# An antibody Fv against the acetolactate synthase 2 small subunit

The target was the small subunit of acetolactate synthase 2 from Gammaproteobacteria.

Target sequence: MKHQLSIVANNRSAVLERILRVVRHRGFELTAMSMPQVSGSQIQLALSVCGEYPITQLNKQLDKLIDVTDVTVQKAHQDALNAGRAAV

Starting Fv, numbered sequentially along each chain: VH: EVQLVESGGVLVKPGGSLKLSCAASGFILSYHSMSWVRQTPEKRLEWVATISNKGKATYYTDDVKGRFTVSRDNARNNLFLQMSHLRSEDTGIYYCSRSGVYRQLEFWGRGTTLTVSS VL: DIQMTQSPTSLSVSVGETVTITCRISENVGINLAWYQQKEGKSPQLLVYAASNLADGVPSRFSGSGSGTQYSLKINSLQSEDFGNYYCQHASISTRTFGGGTKVEIK

All structures and binding outcomes here are computed predictions, and none was tested by experiment.

## CDR-L3 and the target's Q37 loop

The first edit, VL I93F, had a favorable predicted effect on binding. The isoleucine had packed against target V8, Q37, Q42, I43 and Q44, with a backbone hydrogen bond to Q37. Phenylalanine lost that bond but kept the packing and extended it to target V38, probably because a broad ring covers more of this patch. VH Y102 also settled against target P36, and the VL V29 backbone bonded to Q37. This variant became the working design.

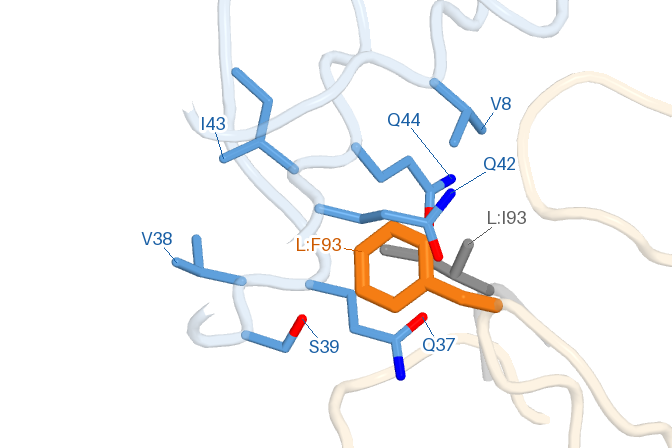
VL I93F, with the old side chain in gray, the new one in orange, and target residues including V8, Q37, V38 and Q42 to Q44 in blue. These views use one predicted model apiece and draw its polar contacts as dashes; the discussion ignores those that don't recur across predictions.

## CDR-H2 and CDR-H3 along the D70 to Q74 strand

VH N53G was predicted to reduce affinity. The asparagine had hydrogen bonded to target D63 and the V71 backbone while packing on V71, tying a helix to the neighboring strand. Glycine kept only the backbone bond to target D70. A new bond from VH S33 to D70 apparently did not make up for the missing bridge.

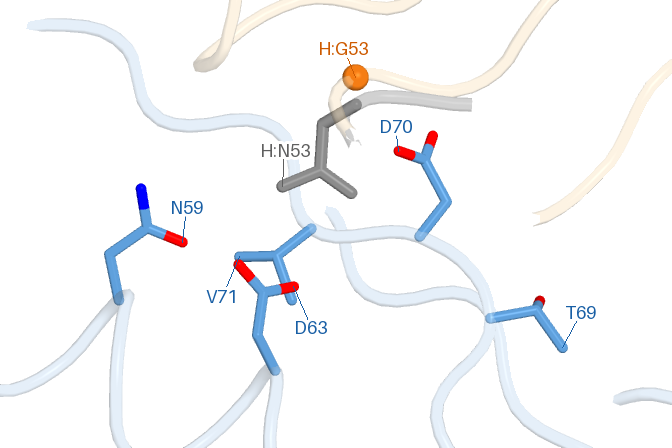
VH N53G beside target D63, D70 and V71.

With VH G100H, modelled affinity was lower than that of the working design. Glycine had only grazed target T72 and Q74, whereas histidine packed on Q74. Contacts also shifted in CDR-L1: VL I31 and N32 engaged target P36, while the bonds from VL V29 to target Q37 and VL N32 to target Q44 disappeared. The added bulk may have nudged the Fv out of its preferred seat.

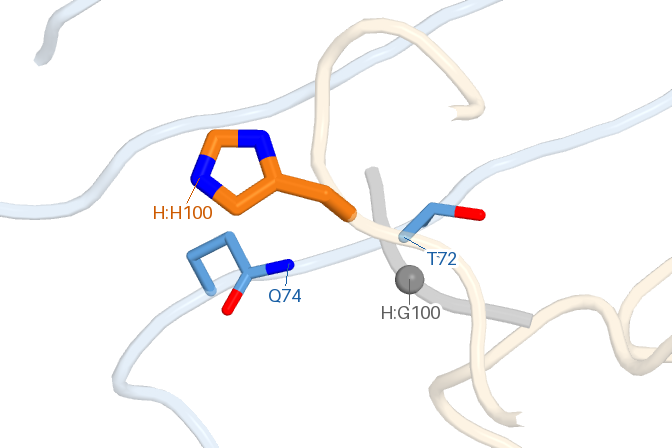
VH G100H beside target T72 and Q74.

The VH N53H variant was expected to bind worse. Its placement on the target was uncertain, so no new contacts could be read. Histidine can form hydrogen bonds, but its larger ring may not reproduce the asparagine's fit between target D63 and V71. The working design kept N53.

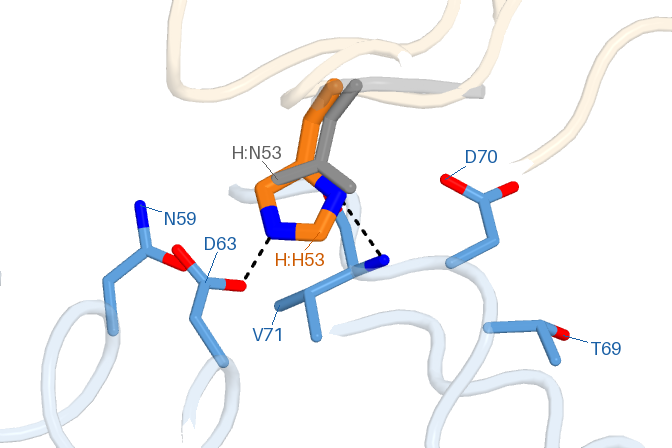
VH N53H with target D63, D70 and V71.

## CDR-L1 beside Q37

VL V29H came out neutral for predicted binding. Valine and histidine made the same backbone hydrogen bond to target Q37. A main-chain contact can survive a change of side chain, which plausibly explains the indifference. The edit was not kept.

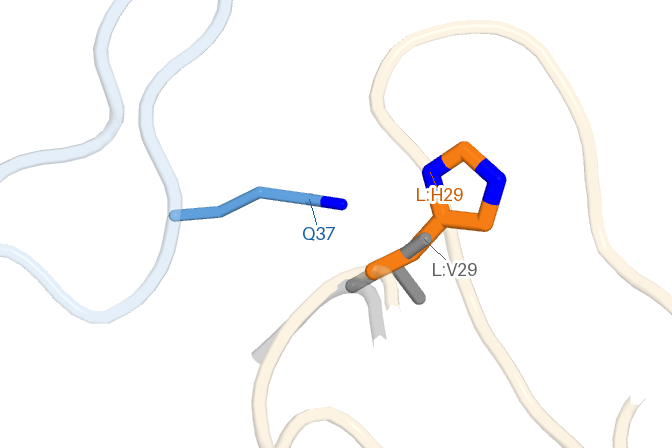
VL V29H near target Q37.

## The target helix and the V8 to Q44 face

VH Y31L + VH K56R was an affinity-reducing change in the model. Tyrosine had packed on target I55, N59 and V73 and hydrogen bonded to T56. Leucine packed on T56, N59 and V73 and preserved the main-chain bond with V73, but no longer reached I55.

At VH 56, lysine had bonded to the backbones of target D63 and V68 and lain against T69. Arginine retained only the D63 bond, perhaps because its flat guanidinium fits those carbonyls less well than a compact amine. The VH S33 backbone gained a bond to target T72, but both edited sites lost contacts, and either could have been responsible.

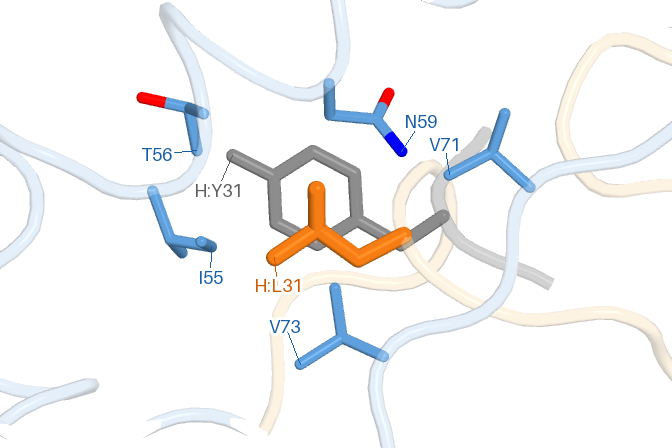
VH Y31L against target I55, T56, N59 and V73.

For VH Y31I + VH S52D, predicted affinity was far lower. The model gave no reliable arrangement of the complex, so any explanation rests on the old contacts. Serine had bonded to the target T69 backbone and packed on D70, where an aspartate would risk charge repulsion. Isoleucine also removed the ring that lay against the target helix. The two effects could not be separated.

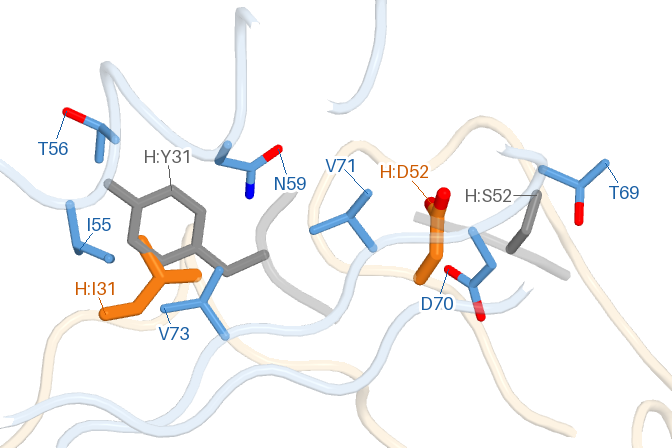
VH Y31I + VH S52D with target I55, N59, T69, D70 and V73.

The VL S52F + VL F93S variant was predicted to bind far worse. It too lacked a trustworthy binding geometry. VL S52, in CDR-L2, had made no lasting target contact, while F93 had covered the patch around target V8, V38 and I43. Replacing that ring with a small polar group was the likelier cause, although the other edit may have contributed.

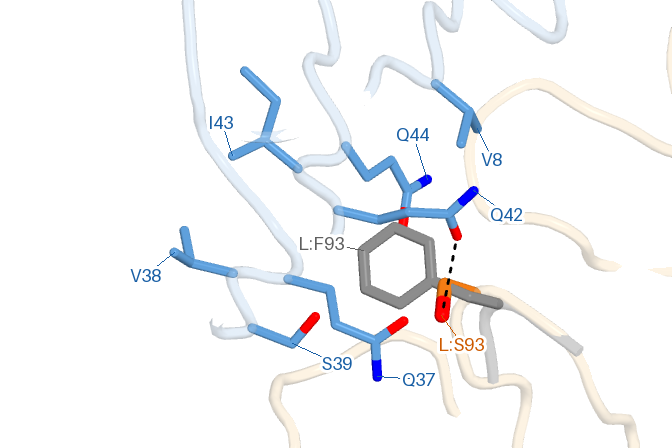
VL F93S with target V8, Q37, V38 and Q42 to Q44.

VH Y31F + VH R103L was favorable for computed binding. Phenylalanine gave up the tyrosine's hydrogen bond to target T56 but packed on I55, T56, N59 and V73 and kept the main-chain bond with V73. In CDR-H3, leucine exchanged the arginine's hydrogen bond to target Q37 for packing on Q44. Q37 now bonded to the backbone of VL A91 in place of VL V29.

Both edits traded polar contacts for nonpolar ones, which may have lowered the cost of shedding water, though neither was tested alone. Both entered the working design.

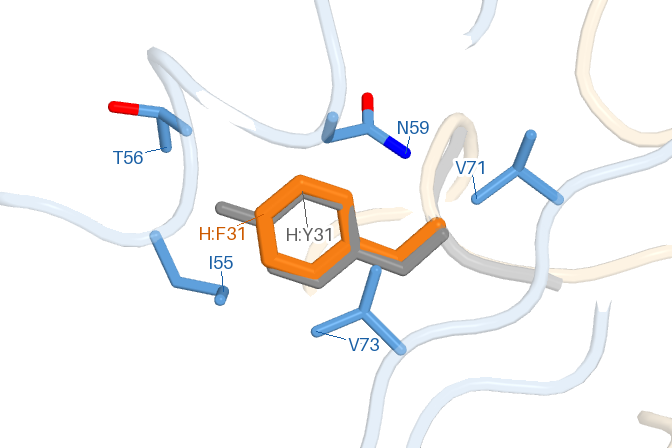
VH Y31F against target I55, T56, N59 and V73.

## The P36 and T69 edges of the site

VH S52G + VL I31F was modelled as weakening affinity. Glycine lost the serine's bond to the target T69 backbone and scarcely met D70, and nearby VH K56 came away from T69. In CDR-L1, phenylalanine packed on target P36 as isoleucine had and added a main-chain bond to it. The VH S33 backbone also bonded to target T72. Loosening of CDR-H2 may have outweighed these gains, but the pairing left that unproven.

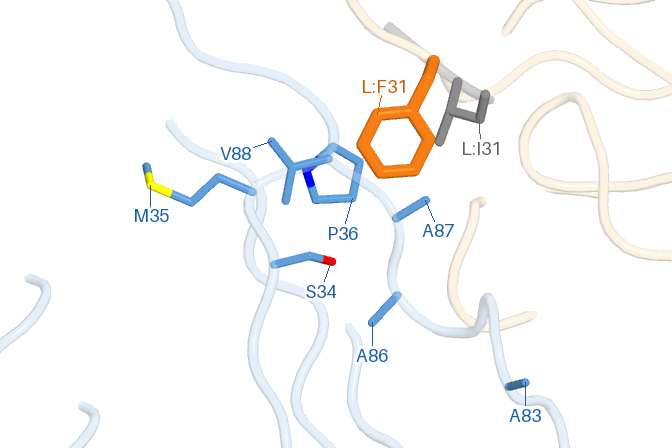
VL I31F near target S34, M35 and P36.

With VL N32M, expected affinity was similar to that of the working design. Methionine still packed on target Q37 but could not replace the asparagine's hydrogen bond to Q44, and the VL A91 bond to Q37 also went. Those bonds seemed to contribute little on balance. N32 was retained.

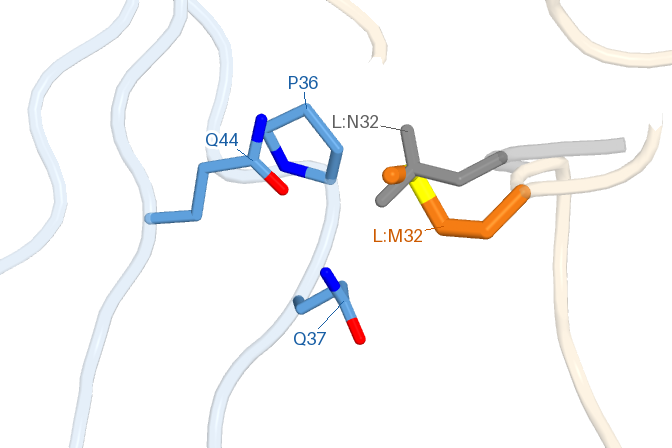
VL N32M beside target P36, Q37 and Q44.

## CDR-H3 and the light-chain loops across the sheet

The VH Y102S + VL A50M variant bound worse in the prediction. Tyrosine had packed on target P36 and A46, while serine merely brushed Q44. Neither alanine nor methionine at VL 50 held a steady contact, so the missing aromatic surface was the more probable cause. Packing of VH H32 on target Q74 and VH K56 on T69 was also lost, as was the VL F93 backbone bond to Q37, which had reappeared in the working design.

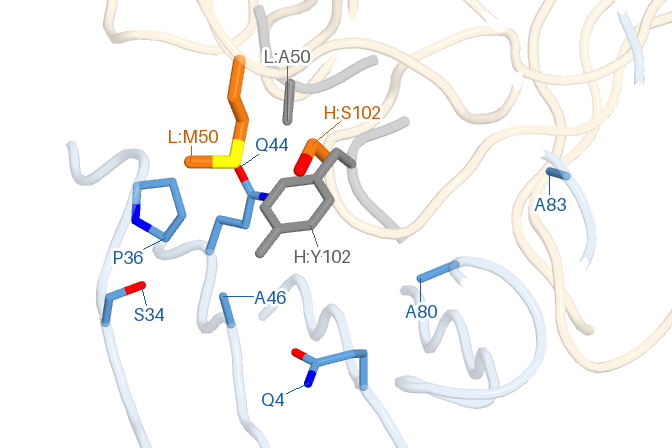
VH Y102S + VL A50M with target P36, Q44 and A46.

VH G100R + VL G30D had a strongly unfavorable predicted effect on binding. Despite its length, arginine touched target T72 and Q74 as lightly as glycine had, and aspartate lost the faint contact of VL G30 with target P36. VH H32 left target Q74, and VL N32 lost its bond to Q44. These small shifts did not explain so large a drop, although replacing glycines may have strained the loops.

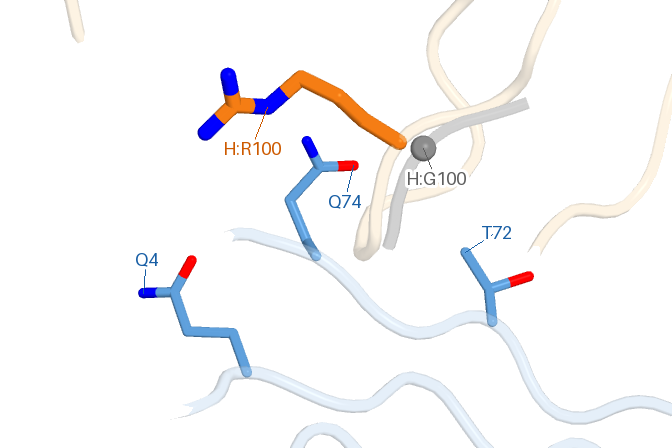
VH G100R near target Q4, T72 and Q74.

VL F93H was predicted to reduce affinity sharply. Histidine packed only on target V8 and Q42, giving up Q37, V38, I43 and Q44 along with the backbone bond to Q37. VL V29 regained its bond to Q37, but farther away VH H32 and V101 both lost hold of target Q74. This single edit suggested that a ring alone is insufficient here, and that the patch favors a large hydrophobic side chain.

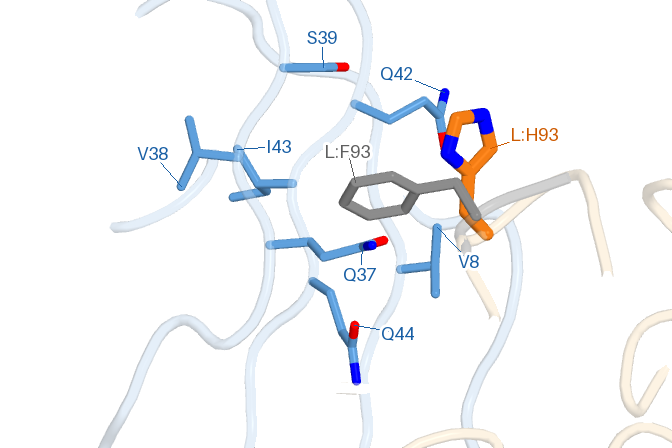
VL F93H against target V8, Q37, V38 and Q42 to Q44.

## The ends of the T69 to Q74 strand

With VH E106D, computed affinity was higher. Both acids hydrogen bonded to target Q74, and the only other difference was loss of the VL F93 backbone bond to Q37, so the contacts did not account for the gain. The shorter side chain may give up less freedom on binding. D106 joined the working design.

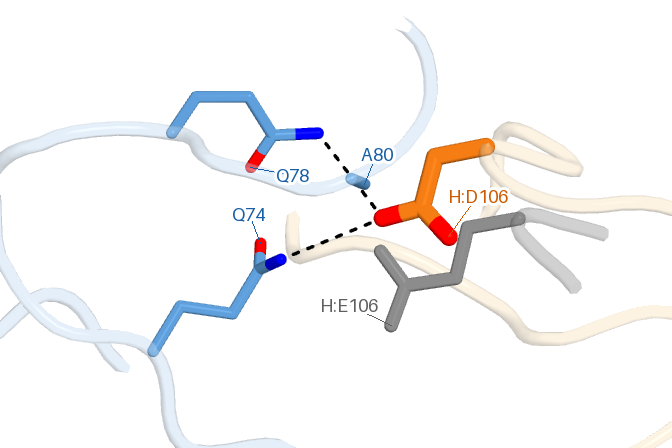
VH E106D near target Q74, Q78 and A80.

The VH S52T + VL I31V variant was expected to bind better. Threonine preserved the serine's bond to the target T69 backbone and its packing on D70, and added packing on T69, presumably through its extra methyl group. Valine rested on target P36 as isoleucine had. The visible gain was at VH 52, but the edits were not separated, and both were kept.

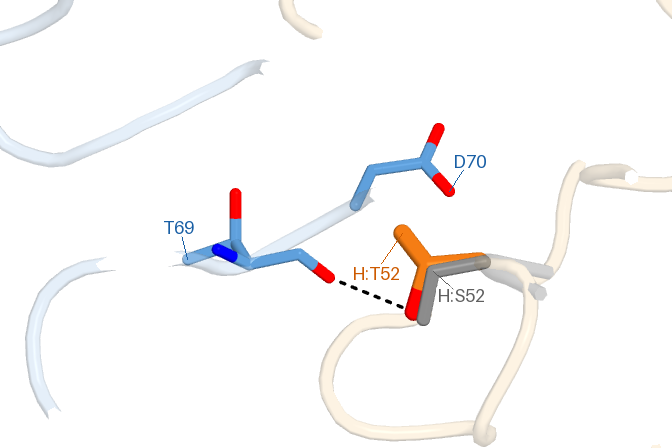
VH S52T beside target T69 and D70.

## The resulting design

The best design overall carried VH Y31F + S52T + R103L + E106D and VL I31V + I93F. It was predicted to bind far better than the starting Fv, with a confidently modelled interface.

Final sequence: VH: EVQLVESGGVLVKPGGSLKLSCAASGFILSFHSMSWVRQTPEKRLEWVATITNKGKATYYTDDVKGRFTVSRDNARNNLFLQMSHLRSEDTGIYYCSRSGVYLQLDFWGRGTTLTVSS VL: DIQMTQSPTSLSVSVGETVTITCRISENVGVNLAWYQQKEGKSPQLLVYAASNLADGVPSRFSGSGSGTQYSLKINSLQSEDFGNYYCQHASFSTRTFGGGTKVEIK

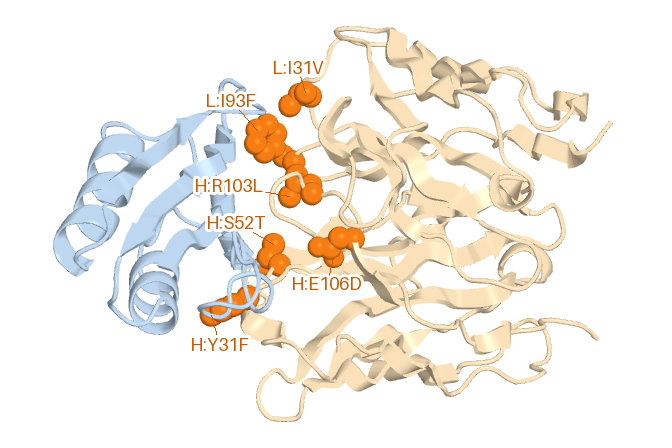
The whole final complex, with the target in pale blue, the Fv in pale orange, and side chains that differ from the start as orange spheres.

## What the predictions favor on this target

The predictions favored aromatic packing at three sites. The clearest was VL 93, where phenylalanine covered target V8, Q37, V38 and Q42 to Q44, outperforming isoleucine and especially histidine. Paired edits also supported phenylalanine at VH 31, against the target helix and V73, and tyrosine at VH 102, over target P36 and A46. Beside that tyrosine, VH L103 packed on target Q44, and the untested VH V101 lay across target Q4 to S6, T72 and Q74.

Around target D63 to V71, the favored groups were polar and closely fitted: asparagine at VH 53 and, on paired evidence, threonine at VH 52 and lysine at VH 56. VH K54, never varied, formed a salt bridge with target D63. Facing target Q74, aspartate was preferred to glutamate at VH 106. CDR-L1 appeared more tolerant at VL 29 and 32, and valine sufficed at VL 31.

The modelled results argued against polar replacements at VL 93, glycine or histidine at VH 53, and bulky side chains at VH 100. With less certainty, they also discouraged aliphatic residues at VH 31, shrinking VH 102, and either removing the hydroxyl at VH 52 or placing an acid there beside target D70.